User: How can an antibody grip a site that mixes exposed hydrophobic side chains with charged groups and backbone that needs hydrogen-bond partners? The target is the thiamine biosynthesis protein ThiS from Gammaproteobacteria.

Target: MNIFLNGQKIDTKSQTLKDLLLEQSFDIKCIATAINSDFMPRKAYETKVLEENMHIEVVSPMQRG

Starting Fv: VH: QVQLVQSGAEVKKPGASVKVSCKASGYTFTDFQINWVRQATGQGLEWMGWMSTDTDNTGYAQKFQGRVTMTRNTSISTAYMELSSLRSEDTAVYYCAREAVVSNKSHSPGLGVWGQGTTVTVSS VL: QSVLTQPPSVSAAPGQKVTISCSGSSSNFGFSDVYWYQQLPGTAPKLLIYSNSNRPSGIPDRFSGSKSGTSATLGITGLQTGDEADYYCGTLDFSGSILRVFGGGTKLTVL

This is the structural model for those sequences.
Amino acid sequence: MNIFLNGQKIDTKSQTLKDLLLEQSFDIKCIATAINSDFMPRKAYETKVLEENMHIEVVSPMQRG
Amino acid sequence: QVQLVQSGAEVKKPGASVKVSCKASGYTFTDFQINWVRQATGQGLEWMGWMSTDTDNTGYAQKFQGRVTMTRNTSISTAYMELSSLRSEDTAVYYCAREAVVSNKSHSPGLGVWGQGTTVTVSS
Amino acid sequence: QSVLTQPPSVSAAPGQKVTISCSGSSSNFGFSDVYWYQQLPGTAPKLLIYSNSNRPSGIPDRFSGSKSGTSATLGITGLQTGDEADYYCGTLDFSGSILRVFGGGTKLTVL
């Protein structure tokens, strides 16, 4: 399926947000994520199902925890 | 080669609307979202929102919600930003911008491709 | 609030080094990754630094970036008259919806 990651379209076989983040080599413990401009808490990563053309933003916050 | 070319300057009265175009070339238009950023004279940069070029998905900054509409025409690789109910404080240069392509894809790359800007003047 | 503060101006002689600071305010979360943009007179902004310290292809290594705590710094060595420009820091603010925010800008004068 096609999604936008940090503004660029990519093709992924991942089904969940967590699987996508691992596929793209993000450190789950050290990032913040939003989907379609809505903040996504870490506890939702495993259950959030990816949909075609989602806009996903991933950043590394400055503060730990 | 990668280029964003914007429509020409506009002069508008308060209460009118303006629609700025942004034509992409040198890359596959539907592979990147388009951002809109404005800059009032003597002021800093202000992000207005993003639009998916592949769908109708948008994310508008709260300040512009209800007044801004972003659209696109994929057959001519062109994005549009329309701002309604114009006021004098909307006088600014309006830019379209696209994310950079970087070798380390695990980093968010920032806005690496910019249009030349479109001056919109709102005056009585 | 996620307002980024920059000094309004800095100056230095050709060949010298200059630094430009960018300070975040305390808000719902700390500074995200920091970006730096150069805006030459009469032109659109140009990306100099992404993700705190990385240079896009084509940016010379005399431009450098760093971040420590809630503060970020752009360094420019070997100053040239062509470096005279406005410089903006930027970040992503997660205080609700994702917002891109910019500093107020710093005017660099090369004397």
């Amino acid at each position: 399926m096609n999604i936008f990651l940090n503004g660029q379209k990519i093709d992924t076989k991942s089904q969940t947000l967590k699987d996508l983040l691992l596929e793209q080599s993000f450190d789950i413990k050290c990032i913040a994520t939003a989907i379609n401009s809505d903040f996504m808490p870490r506890k939702a990563y495993e259950t959030k199902v990816l949909e075609e053309n989602m806009h996903i933003e991933v950043v590394s916050p400055m503060q730990r925890g | 080669q990668v280029q964003l070319v914007q429509s020409g300057a506009e002069v508008k009265k308060p209460g009118a609307s303006v629609k700025v175009s942004c034509k992409a070339s040198g890359y596959t238009f539907t592979d990147f979202q388009i951002n809109w950023v404005r800059q009032a004279t003597g002021q800093g940069l202000e992000w207005m929102g993003w639009m998916s070029t592949d769908t109708d998905n948008t994310g508008y900054a709260q300040k512009f919600q209800g007044r801004v509409t972003m659209t696109r025409n994929t057959s001519i690789s062109t994005a549009y930003m329309e701002l309604s109910s114009l006021r004098s404080e909307d006088t600014a240069v309006y830019y379209c911008a696209r994310e950079a392509v970087v070798s380390n894809k695990s980093h968010s790359p920032g806005l690496g491709v910019w249009g030349q800007g479109t001056t919109v003047t709102v005056s009585s | 609030q996620s307002v980024l503060t920059q000094p309004p101006s800095v100056s230095a002689a050709p060949g010298q080094k200059v630094t430009i600071s960018c300070s975040g305010s305390s808000s719902n979360f700390g500074f995200s990754d920091v970006y730096w943009y150069q805006q030459l007179p009469g032109t659109a902004p140009k990306l100099l630094i992404y993700s705190n310290s990385n240079r896009p292809s084509g940016i010379p290594d005399r431009f450098s970036g760093s971040k420590s705590g809630t503060s970020a710094t752009l360094g420019i060595t070997g100053l040239q008259t062509g470096d005279e420009a406005d410089y903006y820091c930027g970040t992503l603010d997660f205080s609700g919806s994702i917002l891109r925010v910019f500093g107020g800008g710093t005017k660099l004068t090369v004397l």

Advisor: It has to cover the greasy surface while satisfying the polar groups it buries. All structures and outcomes here come from computation, not measurement. Numbering runs sequentially along each chain, without an antibody scheme. Binder residues carry VH or VL; all others belong to ThiS.

User: What does VH D31R + VL F31R do in the first round?

Advisor: VH Asp31 makes a salt bridge and a backbone hydrogen bond with Lys9, while VL Phe31 grazes Pro61 and Met62. Predicted affinity falls. No reliable pose emerges. Arginine may repel Lys9, but either mutation could be responsible.

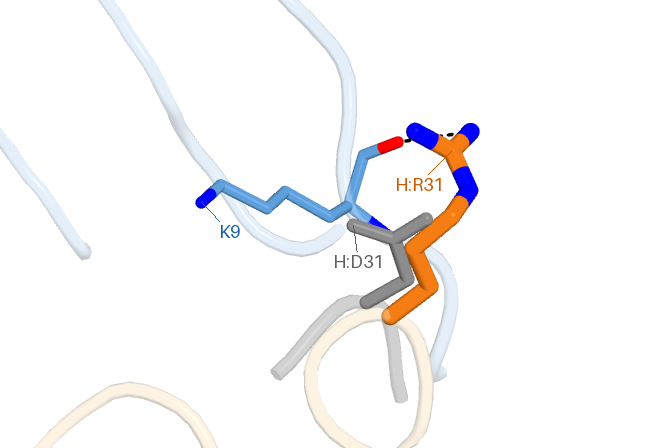
VH D31R is shown near Lys9, with the old side chain gray, the new one orange and the target blue. These views use one predicted model apiece and draw its polar contacts as dashes; the description keeps to bonds found in a majority of the models.

User: And VL S97D?

Advisor: VL Ser97, in CDR-L3, brushes Ser37 and Asp38. The mutation is expected to hurt, so the starting design stays. The pose is uncertain, leaving extra bulk or repulsion from Asp38 as guesses.

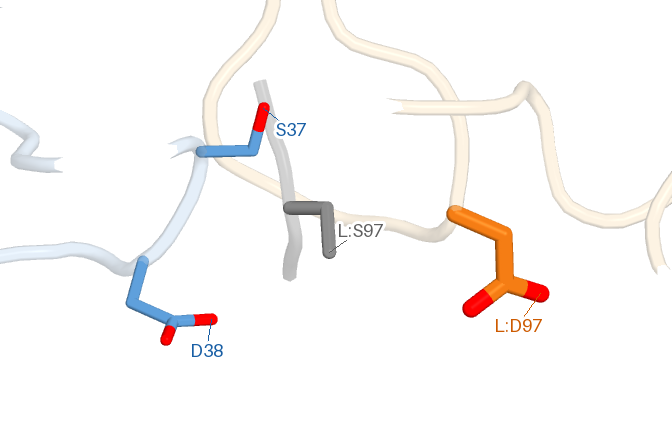
VL S97D is overlaid on the earlier pose beside Ser37 and Asp38.

User: What about VH Q33E + D54Y?

Advisor: VH Gln33 lies against Gly7, pairs with its backbone and hydrogen-bonds to His55. VH Asp54 touches Phe4 and forms a salt bridge with Lys9. The variant is a better predicted binder and becomes the best design so far.

VH Glu33 keeps those bonds and adds packing against Phe4 and His55. VH Tyr54 hydrogen-bonds to Asn2 and covers Asn2, Phe4, Lys9 and Asn53. Broader packing may outweigh the lost salt bridge, though neither mutation can be credited alone.

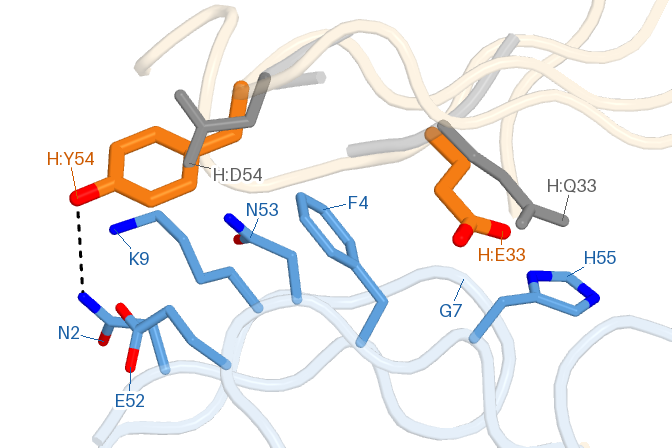
VH Q33E + D54Y appears with Asn2, Phe4, Gly7, Lys9, Glu52, Asn53 and His55.

User: How does VL S97N fare on that background?

Advisor: VL Ser97 sits at the rim, by Ser37 and Asp38. This change is computed to be unfavorable. Asparagine only skims Ser37, and VL Phe31 loses contact with Phe39. Since aspartate also fares poorly, size may matter more than charge here.

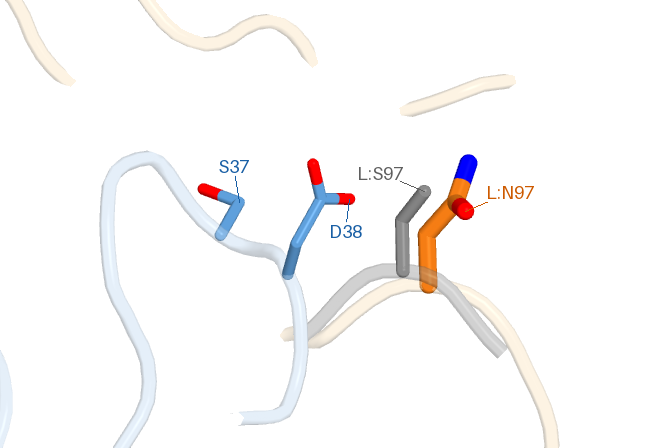
VL S97N is shown beside Ser37 and Asp38.

User: What happens with VL F31I?

Advisor: In the best design so far, VL Phe31 rests on Ala32 and Phe39. Predicted affinity is about unchanged, and phenylalanine stays. Isoleucine lightly touches Ala32, Val59, Ser60 and Pro61, suggesting that the ring's packing is dispensable.

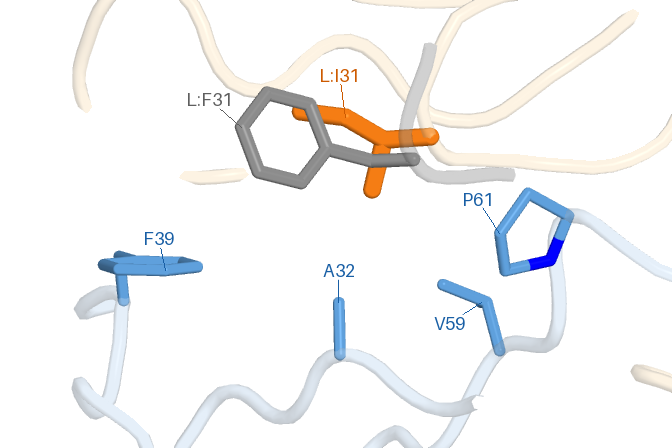
VL F31I appears with Ala32, Phe39, Val59 and Pro61.

User: And VH S108N, in CDR-H3?

Advisor: VH Ser108 lies against Asn6. Predicted affinity rises, and the mutation is carried forward. Asparagine keeps that contact and reaches Val59, while VL Asp33 gains a backbone hydrogen bond with Ser60. The longer side chain probably fills a gap.

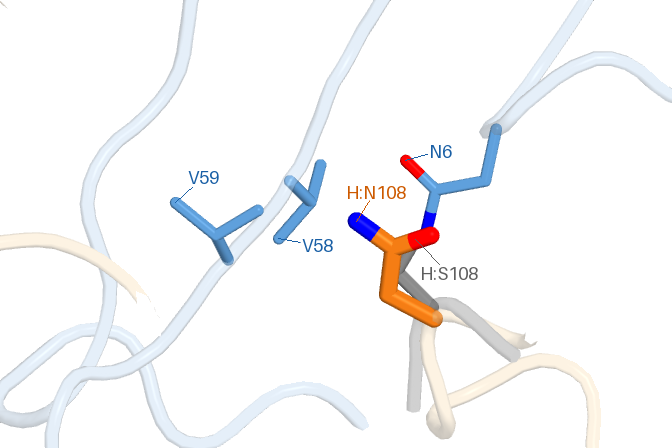
VH S108N is shown with Asn6, Val58 and Val59.

User: What does VH E33Y + N108L do?

Advisor: VH Glu33 engages Phe4, Gly7 and His55, and VH Asn108 spans Asn6 and Val59. The result is a far poorer predicted binder and is dropped. It has no dependable pose. Tyrosine may crowd the site by His55, but its effect cannot be separated from leucine's.

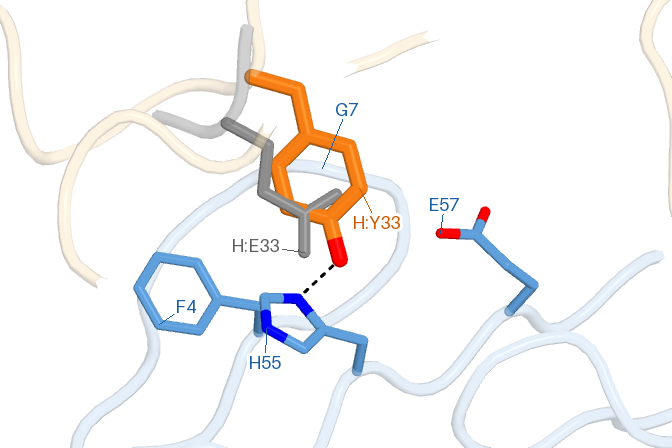
VH E33Y appears among Phe4, Gly7, His55 and Glu57.

User: How about VL N52D?

Advisor: VL Asn52, in CDR-L2, hydrogen-bonds to the backbone of Pro61. The swap is expected to hurt. Aspartate merely grazes Ser60 and Met62, and VL Lys67 also loses its bond to Pro61. That backbone likely needs a hydrogen-bond donor, which a carboxylate cannot supply.

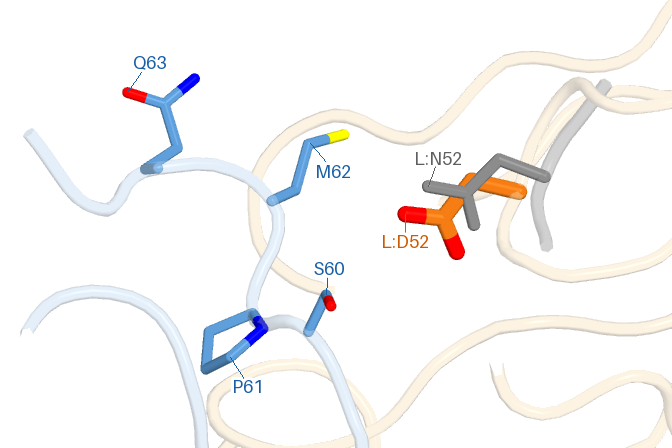
VL N52D is shown along Ser60, Pro61, Met62 and Gln63.

User: And VL G30D + F31Y?

Advisor: VL Gly30 just reaches Pro61, and VL Phe31 contacts Ala32 and Phe39. Predicted affinity falls sharply. Both replacements keep those contacts, so local packing does not explain it. Elsewhere, some hydrogen bonds form, but VH Glu33 loses packing and VH Trp50 loses its bond to Ser37, perhaps reflecting a shifted fit.

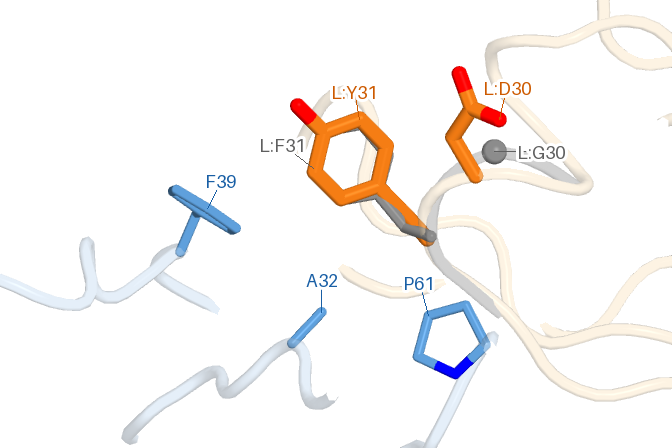
VL G30D + F31Y appears with Ala32, Phe39 and Pro61.

User: What comes of a round with VH W50H + N57Q?

Advisor: VH Trp50 lies against Asn36 and His55 and hydrogen-bonds to Ser37 and His55. VH Asn57 bonds to Asn36 and the Asn53 backbone. The pair is computed to be strongly unfavorable. Neither new residue can be placed reliably; a smaller ring and a longer amide may together disrupt this network.

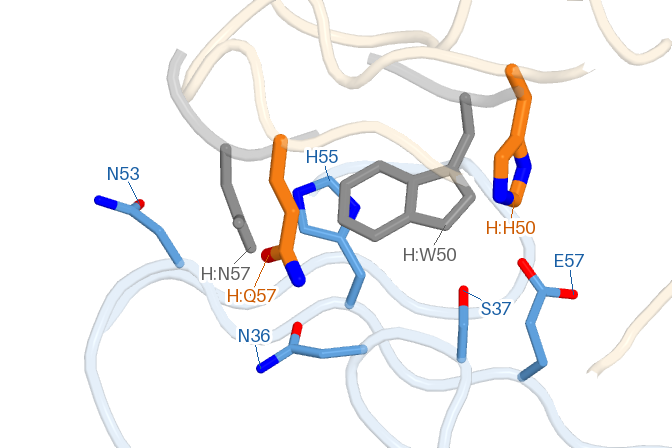
VH W50H + N57Q is shown with Asn36, Ser37, Asn53, His55 and Glu57.

User: What about VL S32Y + S53R?

Advisor: VL Ser32 touches Val59, and VL Ser53 touches Gln63. Together the mutations are expected to hurt badly. The modelled pose is unreliable, so crowding by the larger side chains is only an inference.

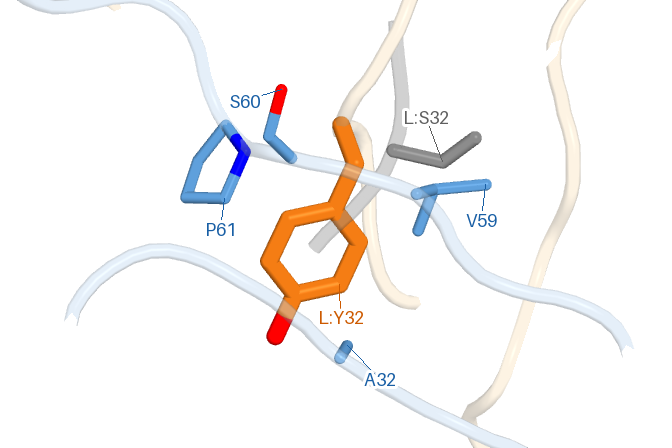
VL S32Y appears near Ala32, Val59, Ser60 and Pro61.

User: And VL I98F?

Advisor: VL Ile98 nestles against Ala34 and Ser37 and pairs with the Ser37 backbone. Predicted affinity falls steeply. Phenylalanine keeps the backbone bond but trades Ala34 for Glu57, while VH Asn108 and VL Ser32 both lose Val59. The ring probably fits poorly where the branched side chain sits.

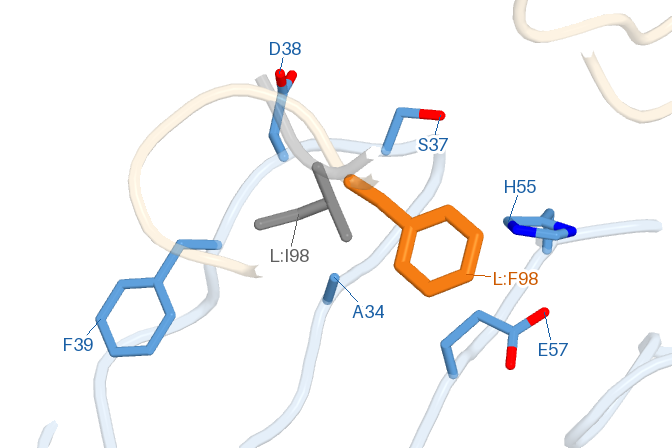
VL I98F is shown with Ala34, Ser37, Asp38, Phe39, His55 and Glu57.

User: What does VH T55S do?

Advisor: VH Thr55, in CDR-H2, touches Asn53 and hydrogen-bonds to it. The variant is a far better predicted binder and becomes the best design so far. Serine keeps the packing without the hydrogen bond, so the contacts do not explain the gain. Removing the methyl group might ease strain in the loop.

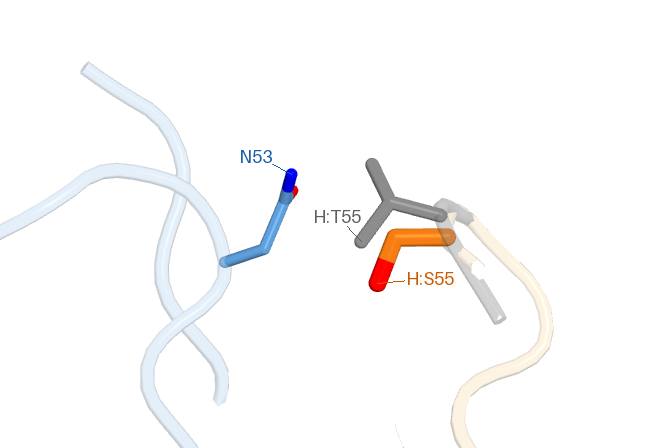
VH T55S appears beside Asn53.

User: How does VL S32F fare?

Advisor: VL Ser32 sits against Val59. This mutation is computed to be highly unfavorable. Phenylalanine reaches Ala32 as well as Val59, but VL Phe31 loses its packing and VH His107 leaves Arg64, despite a new salt bridge from VL Arg100 to Glu57. Along with the earlier tyrosine variant, this suggests too little room for a ring.

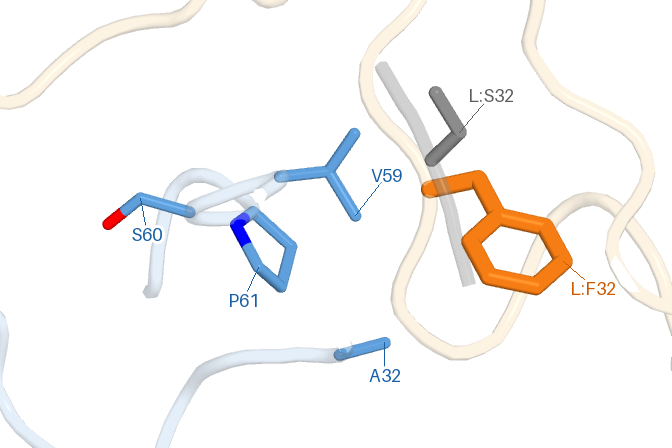
VL S32F is shown near Ala32, Val59, Ser60 and Pro61.

User: And VL D33M?

Advisor: VL Asp33 pairs with Ser60 backbone to backbone. Predicted affinity holds roughly steady, so aspartate stays. Methionine keeps that bond and stretches along Ser60 through Gln63, but contacts with Phe39, Glu57 and Arg64 are lost elsewhere. Gains and losses may cancel.

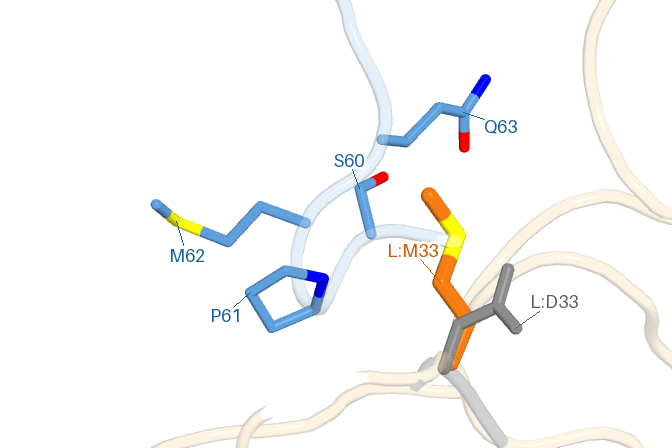
VL D33M appears along Ser60, Pro61, Met62 and Gln63.

User: What about VH E33N?

Advisor: VH Glu33 contacts Phe4 and bonds to Gly7 and His55, though it lies near the like-charged Glu57. Asparagine makes a much poorer predicted binder. No trustworthy pose results. Because glutamine and glutamate both reach His55, asparagine may simply be too short.

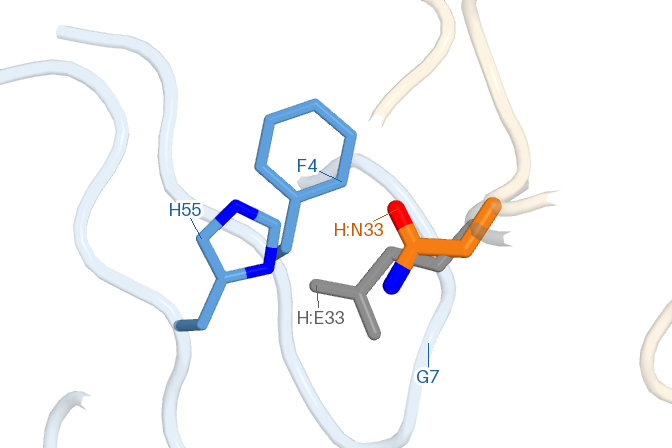
VH E33N is shown with Phe4, Gly7 and His55.

User: Which design is best overall?

Advisor: It carries VH Q33E + D54Y + T55S + S108N with VL unchanged. It is a far better predicted binder than the start, and its interface is modelled with confidence.

Final Fv: VH: QVQLVQSGAEVKKPGASVKVSCKASGYTFTDFEINWVRQATGQGLEWMGWMSTYSDNTGYAQKFQGRVTMTRNTSISTAYMELSSLRSEDTAVYYCAREAVVSNKSHNPGLGVWGQGTTVTVSS VL: QSVLTQPPSVSAAPGQKVTISCSGSSSNFGFSDVYWYQQLPGTAPKLLIYSNSNRPSGIPDRFSGSKSGTSATLGITGLQTGDEADYYCGTLDFSGSILRVFGGGTKLTVL

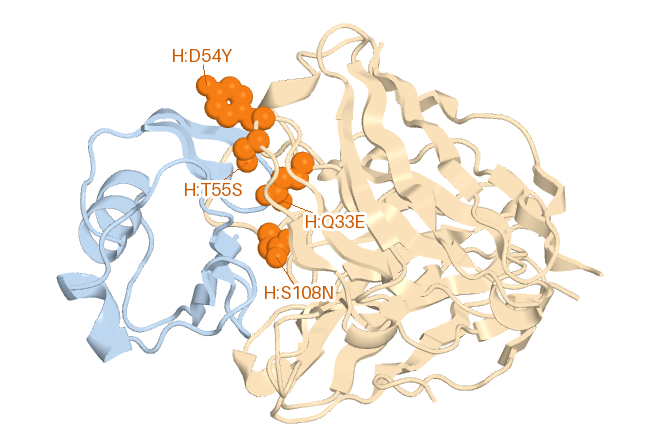
The whole complex shows ThiS in pale blue and the binder in pale orange, with mutated side chains as orange spheres.

User: So what does this target want from a binder?

Advisor: The predictions favor backbone pairing with Gly7, Lys9, Ser37 and Ser60, surrounded by closely fitted side chains. They prefer a long polar residue at VH 33 to reach His55, together with tyrosine at VH 54 over Phe4, a small serine at VH 55 and asparagine at VH 108 against Val59. They also support keeping VH Asp31 by Lys9 and the VH Trp50 and VH Asn57 network, although those residues are only changed in paired mutations.

VL Leu92, VL Phe94 and the branched VL Ile98 cover the hydrophobic patch of Ala32, Ala34, Phe39 and Val59, while VL Asn52 donates a hydrogen bond to the Pro61 backbone. Isoleucine at VL 31 and methionine at VL 33 are tolerated. The predictions disfavor rings at VL 32 or VL 98, aspartate at VL 52, aspartate or asparagine at VL 97, and a shortened side chain at VH 33.